The target was a DUF6966 domain-containing protein from an unclassified Pseudoalteromonas. Its site spanned helices and loops, mixing exposed hydrophobic side chains with charged ones.

Target sequence: MGEKTNQLIEVLTELRQLTSEDDQEHWVKFLLLAETRLKKSDFSGIEHLLAGYGGLGSFNDVWIQSSKEKDERFCFLRSKVWDLANYIKENHEFIT

Starting antibody Fv: VH: EVQLVESGGGLVQPGGSLRLSCAASEFSLSLSSMSWVRQAPGKGLEWVSVIDSGGNTYYADSVKGRFTISRDSSKNTLYLQMNSLRAEDTAVYYCARGFSFGALAYWGQGTLVTVSS VL: DIQMTQPPSPLFASVGDRVTITCRASQSISDYLAWYQQKPGKAPKLLIWKASSLLSGVPSRFSGSGSETEFTLTISSLQPDDFATYYCQQSSSNTTTFGQGTKVEIK

In silico complex, binder last:
Amino acid sequence: MGEKTNQLIEVLTELRQLTSEDDQEHWVKFLLLAETRLKKSDFSGIEHLLAGYGGLGSFNDVWIQSSKEKDERFCFLRSKVWDLANYIKENHEFIT
Amino acid sequence: EVQLVESGGGLVQPGGSLRLSCAASEFSLSLSSMSWVRQAPGKGLEWVSVIDSGGNTYYADSVKGRFTISRDSSKNTLYLQMNSLRAEDTAVYYCARGFSFGALAYWGQGTLVTVSS
Amino acid sequence: DIQMTQPPSPLFASVGDRVTITCRASQSISDYLAWYQQKPGKAPKLLIWKASSLLSGVPSRFSGSGSETEFTLTISSLQPDDFATYYCQQSSSNTTTFGQGTKVEIK
């Protein structure tokens, strides 16, 4: 499993914890499915993640109500997921 | 802890113009979808406009062509430019922060716009 | 436009009552429905998103159910703080619409 894929899994675990602490079950399930697929070297985990980055009401509209610090961390990590997922897709890291 | 403060409401004649502002604090406005929702005195809620995090804008048919939603990331402020105002535009105007599945999870206190001769 | 219909106001109730408020969509909106509480002179507050998901910090006596065209907000045991107007909102497209509101008043 590539270095960027391992980094992505770590970020997804932290995002899932942040959404769980804020009672956002839908997004917990969304993140867990991606995490699970990537741990099994299943590239559909990348496509699943990227499909969440849409318009109104999508993963891009998620924020953490319970803490400003957690919300700032969440927003930073969500951007990192986008960058890592696109890097893995463009560089075929998953195949190696 | 106040996150959204609307301003710029007031009395204006029919056909006039007004610009509403919504100052955001405690979060970056450019990372969220933001909506304007209005409420005429004694009436229900009416959605007016939204700008998504990518900058796409959408309008209710009743205001399309007359109102323009915009934001200034450097000032962390949302705007509603209202032109060709009509009596039926009289309302309290709220800005609201978007959330999952199109819900509006945080609202400002509102600003009153009165359109009268 | 998708029309959202709520029962006529007011709905009279007493403290301790189980209160149900319905909302009907003119076409299927899946579960893209939110519920709001508004008190006089105040901005609305989000209670429920995605038809049944309780917003963090909202009292557990509030619950939502339904899908497609028929939705219900339930207050299991009405408290003095719950006398307010309740709105449903659909968001299944880039435009959104609210129901006309249901005011819960003391009996």

Structures and binding outcomes were all computed, with no experimental backing. Numbering runs sequentially along each chain. Antibody residues carry HC (heavy chain) or LC (light chain), and unlabelled residues are the target's.

At the start, CDR-H3 lay against W63, Q24, H26 and W27. HC R97 formed a salt bridge with D71, and HC E26 with K68. HC S33 hydrogen-bonded to D61, while CDR-H2 and LC N94 gathered around L56.

With HC A105S and LC S56R in place, the first candidate was predicted to bind better. In CDR-H3, the serine kept alanine's contact with W63 and added a hydrogen bond. In CDR-L2, arginine reached the acidic D22 and D23, which the short serine had only grazed. Either could explain the gain, and both entered the running best.

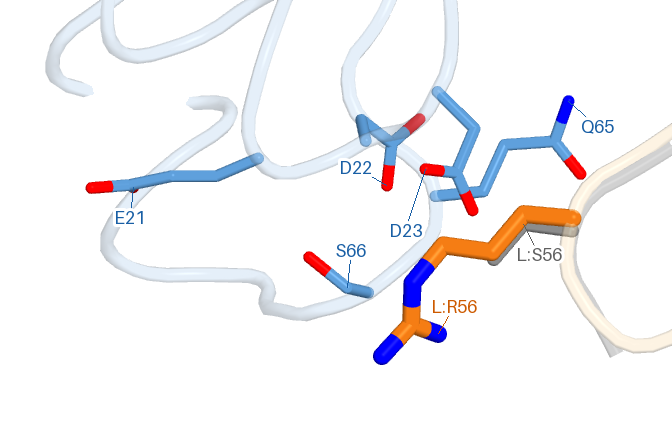
LC S56R near E21, D22, D23, Q65 and S66, with the old side chain gray, the new one orange and target residues blue. Each close-up shows one of several predicted models, with close polar atoms joined by dashes; the discussion ignores those that don't recur across predictions.

When HC R97Y and LC R56K were introduced into the running best, predicted binding fell sharply. No reliable complex emerged. Lysine preserved the charge near D22 and D23, but tyrosine could not replace the salt bridge to D71, making it the likelier cause.

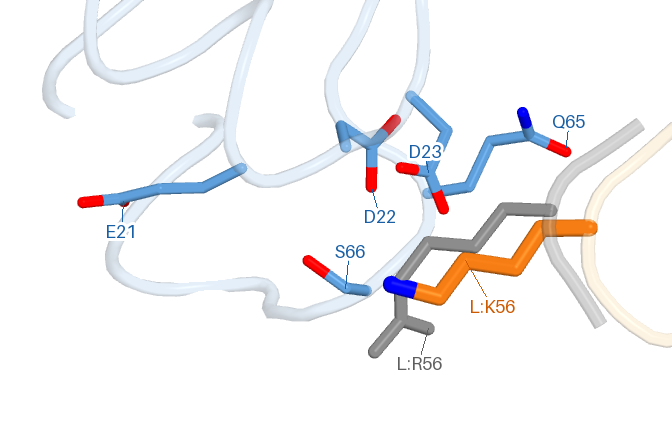
LC R56K beside D22, D23 and Q65.

HC F99V with HC F101Y was a probable large impairment, and its placement was uncertain. These CDR-H3 rings had covered Q24 and W63, and H26 and W27, respectively. Valine offered less surface and tyrosine added a hydroxyl, so either might have spoiled the fit.

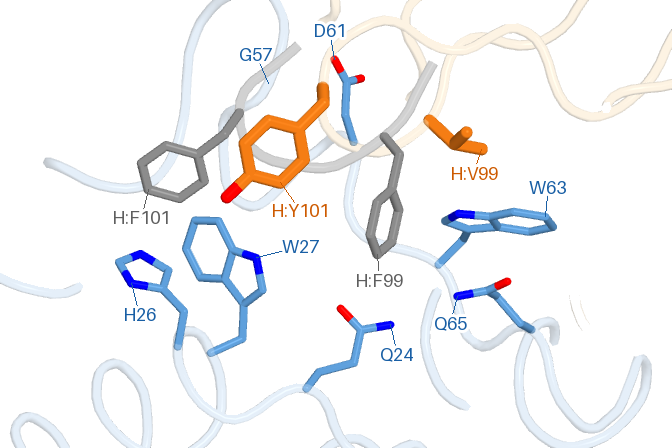
HC F99V and HC F101Y among Q24, H26, W27 and W63.

HC E26Q with LC R56I was evaluated, and the prediction was favorable. The CDR-H1 glutamine stayed against K68, trading the salt bridge for a hydrogen bond. Isoleucine kept D22 and D23 and added Q65 and S66, while HC F99 gained V62 and Q65. Broader packing may have outweighed the lost charges. Both mutations were carried forward.

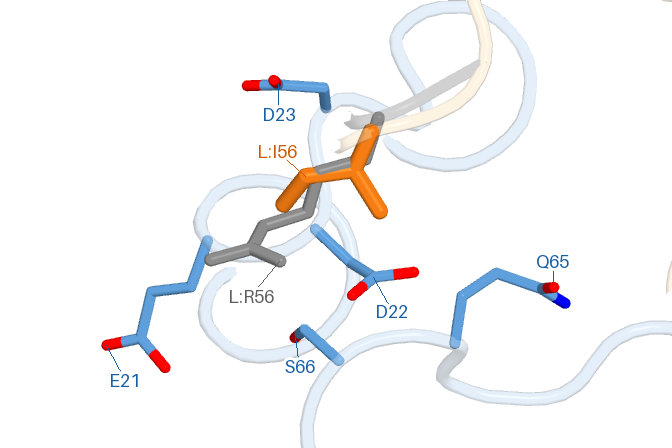
LC R56I beside D22, D23, Q65 and S66.

With HC L31S and LC K50T, the candidate was expected to bind far worse. It found no dependable pose. The leucine had rested on C75 and the lysine on H26, and the shorter replacements may have fallen out of reach.

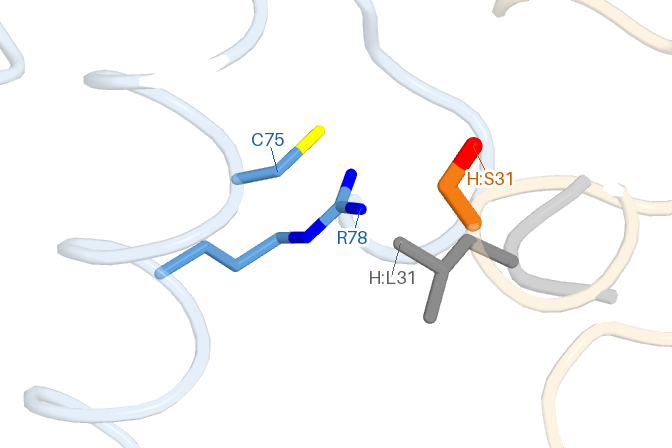
HC L31S near C75 and R78.

Introducing HC S53K and HC F99R cut predicted binding steeply. The CDR-H2 lysine reached N60, which serine had only brushed, but brought its charge close to R78. Arginine kept W63 and hydrogen-bonded to Q65, yet lost Q24 and V62. HC S100 gained a backbone bond to D61, while HC S105 lost its hydrogen bonds and LC W49 left H26. Repulsion and poorer packing were both plausible causes.

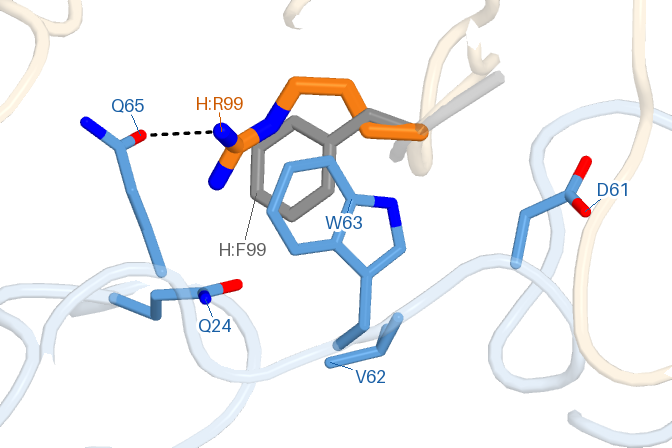
HC F99R among Q24, V62, W63 and Q65.

HC R97M with LC I56P was a probable major setback, with no trustworthy binding mode. Methionine could in principle lie along W63 but had no charge for D71. Proline may also have distorted the loop facing D22, D23, Q65 and S66.

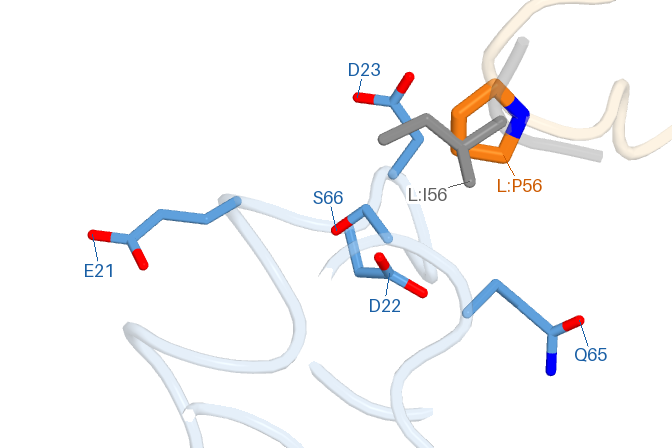
LC I56P, laid onto the earlier design's pose, near D22, D23, Q65 and S66.

For HC S33Q with HC Y106N, the computed call was strongly unfavorable. The complex could not be placed reliably. Serine had bonded to D61 through backbone and side chain, a close fit that glutamine may have crowded. Asparagine removed an aromatic neighbor of W63.

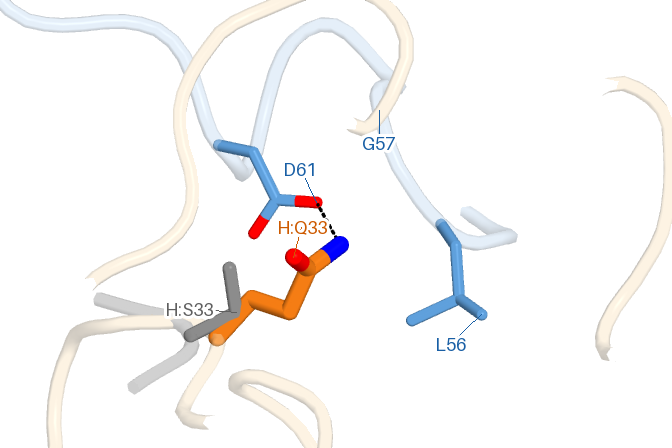
HC S33Q near L56, G57 and D61.

Carrying HC Y58F and LC L55E, the candidate was predicted to bind much worse. Phenylalanine still met L56, and glutamate replaced leucine's packing against Q65 with a hydrogen bond. However, HC F99 lost V62, HC Y106 lost W63, and HC S105 lost its bond to Q65. A charge placed beside CDR-H3 may have unsettled that loop.

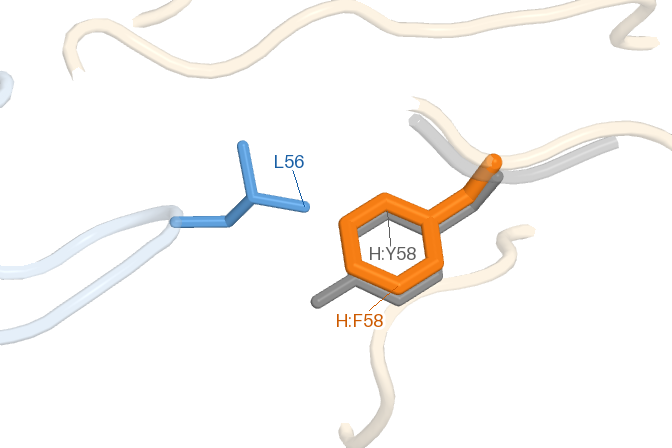
HC Y58F beside L56.

When HC R97K and HC Y106V went in, modelled binding declined greatly. Both still touched W63, but the D71 salt bridge disappeared, suggesting that positive charge needed arginine's reach and geometry. HC F99 also lost V62, HC S105 its bond to Q65, and LC W49 its contact with H26.

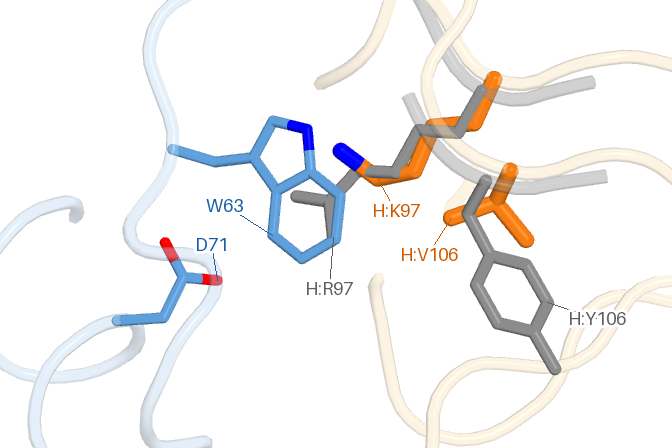
HC R97K and HC Y106V near W63 and D71.

HC Q26E with HC G98D was a probable heavy loss. The K68 salt bridge returned and the backbone bond to W63 survived, so the contacts did not explain the result. Since earlier designs had tolerated HC E26, suspicion fell on replacing the CDR-H3 glycine.

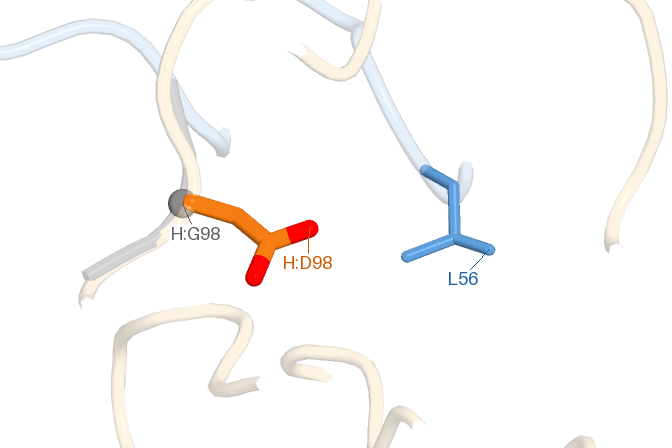
HC G98D shown with L56.

HC F99K with HC G102A was assessed, and the prediction was very unfavorable. No convincing pose remained. Lysine lacked the flat face that had spanned Q24, V62, W63 and Q65. Glycine had only skimmed G57, but may have allowed a turn that alanine resisted.

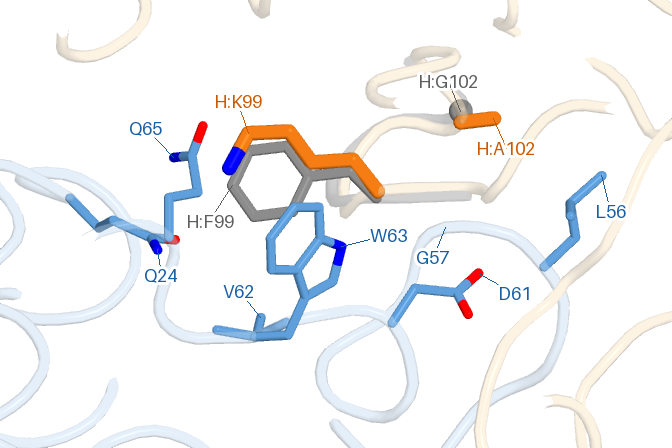
HC F99K and HC G102A among Q24, G57, V62, W63 and Q65.

With HC V50T and LC K50I in place, the binder was expected to do far worse, and its orientation was unresolved. Threonine put a hydroxyl where valine had met the hydrophobic L56. Branched isoleucine may have fitted H26 less well than flexible lysine.

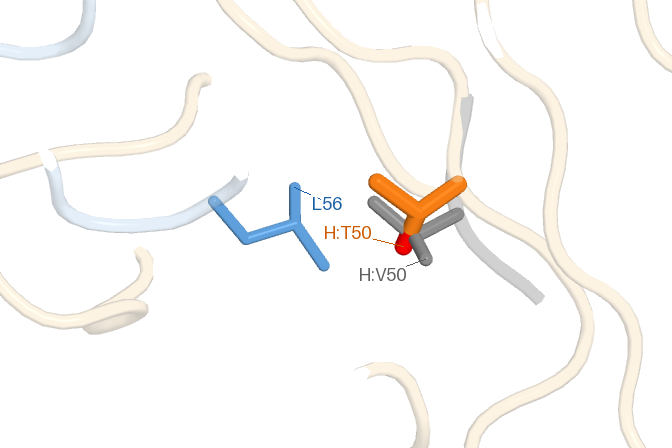
HC V50T beside L56.

Adding HC F101L and LC W49Y lowered predicted binding substantially. Leucine retained H26 and the backbone bond to G57 but lost W27. The framework tryptophan had covered Q24, H26 and W27, whereas tyrosine only skirted D23, Q24 and Q65. The salt bridge from HC R97 to D71 also broke, suggesting that these rings helped seat the wider interface.

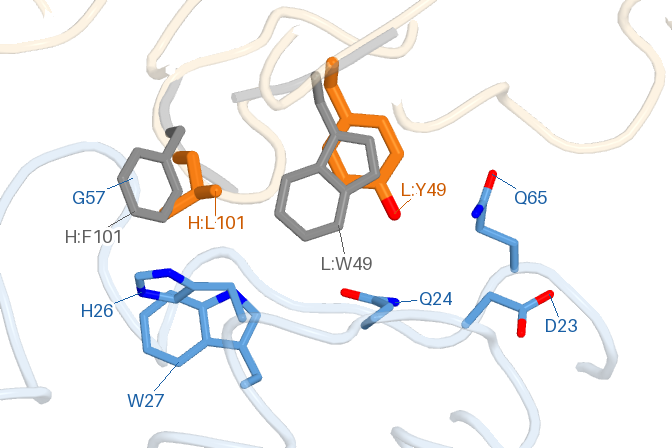
HC F101L and LC W49Y around Q24, H26, W27 and G57.

HC F101Y with HC G102D was a probable severe impairment, leaving no credible complex. Both altered the stretch of CDR-H3 that met H26 and W27 and paired with the G57 backbone. An added hydroxyl or carboxylate may have found too little room there.

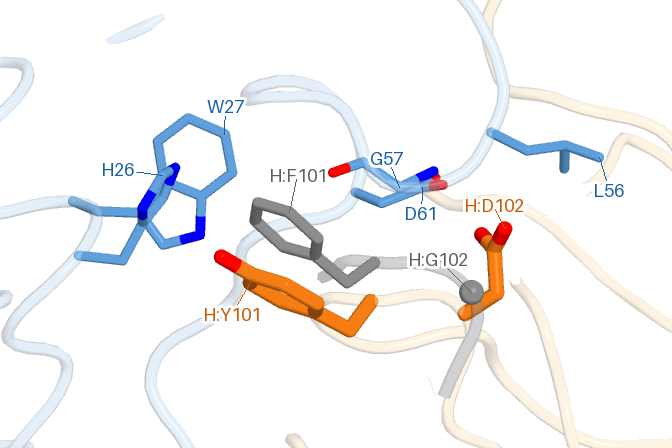
HC F101Y and HC G102D near H26, W27, G57 and D61.

HC L31I with HC R97I was evaluated, and the computed call was deeply unfavorable. The pose was again uncertain. The first mutation changed the branching next to C75, while the second removed the charge paired with D71, probably the greater cost.

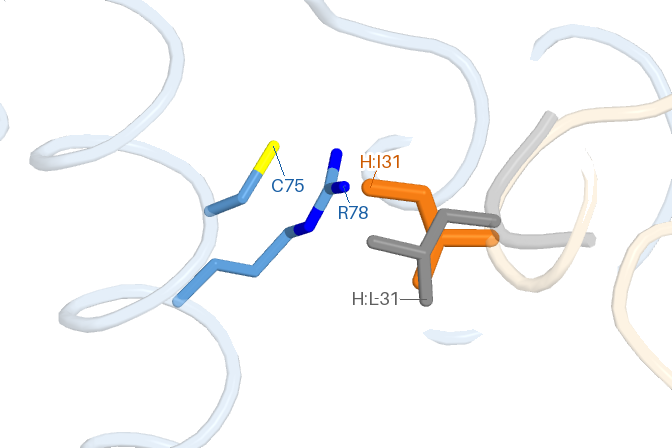
HC L31I near C75 and R78.

The best design overall was the fourth candidate, carrying HC E26Q, HC A105S, LC S56I and no other changes. Its modelled interface was confident, and it was predicted to bind far better than the start.

Final Fv: VH: EVQLVESGGGLVQPGGSLRLSCAASQFSLSLSSMSWVRQAPGKGLEWVSVIDSGGNTYYADSVKGRFTISRDSSKNTLYLQMNSLRAEDTAVYYCARGFSFGALSYWGQGTLVTVSS VL: DIQMTQPPSPLFASVGDRVTITCRASQSISDYLAWYQQKPGKAPKLLIWKASSLLIGVPSRFSGSGSETEFTLTISSLQPDDFATYYCQQSSSNTTTFGQGTKVEIK

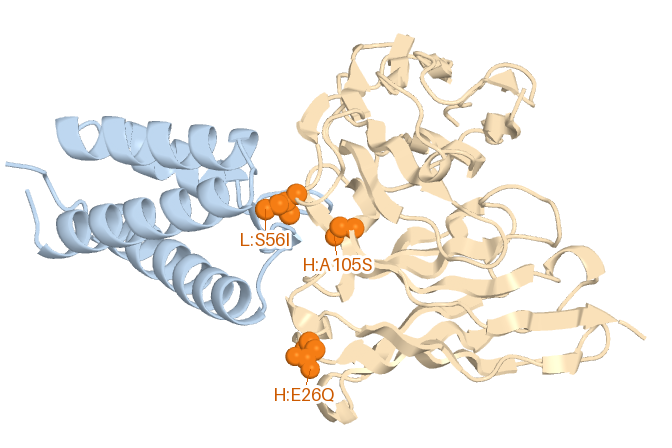
The final complex, with the target pale blue, the binder pale orange and side chains that differ from the start as orange spheres.

The predictions favored an aromatic core: HC F99 and HC Y106 against W63, with HC F101 and LC W49 against H26 and W27. They favored arginine at HC 97 for D71, a small hydrogen-bonding side chain at HC 33 for D61, and glycines at HC 98 and HC 102. Hydrophobic contact suited L56 and C75, supplied by HC V50, HC Y58 and HC L31, while the long LC K50 suited H26. The gains came with neutral residues in the final design: HC S105 bonding to W63 and Q65, HC Q26 bonding to K68, and LC I56 covering D22, D23, Q65 and S66.

The predictions disfavored replacing HC R97, even with lysine, shrinking the core rings, and adding charge within CDR-H3, at LC 55 or near R78. Because mutations always came in pairs, these preferences remained inferences, firmest at HC 97, HC 99 and HC 101, where several different replacements each accompanied a large predicted loss.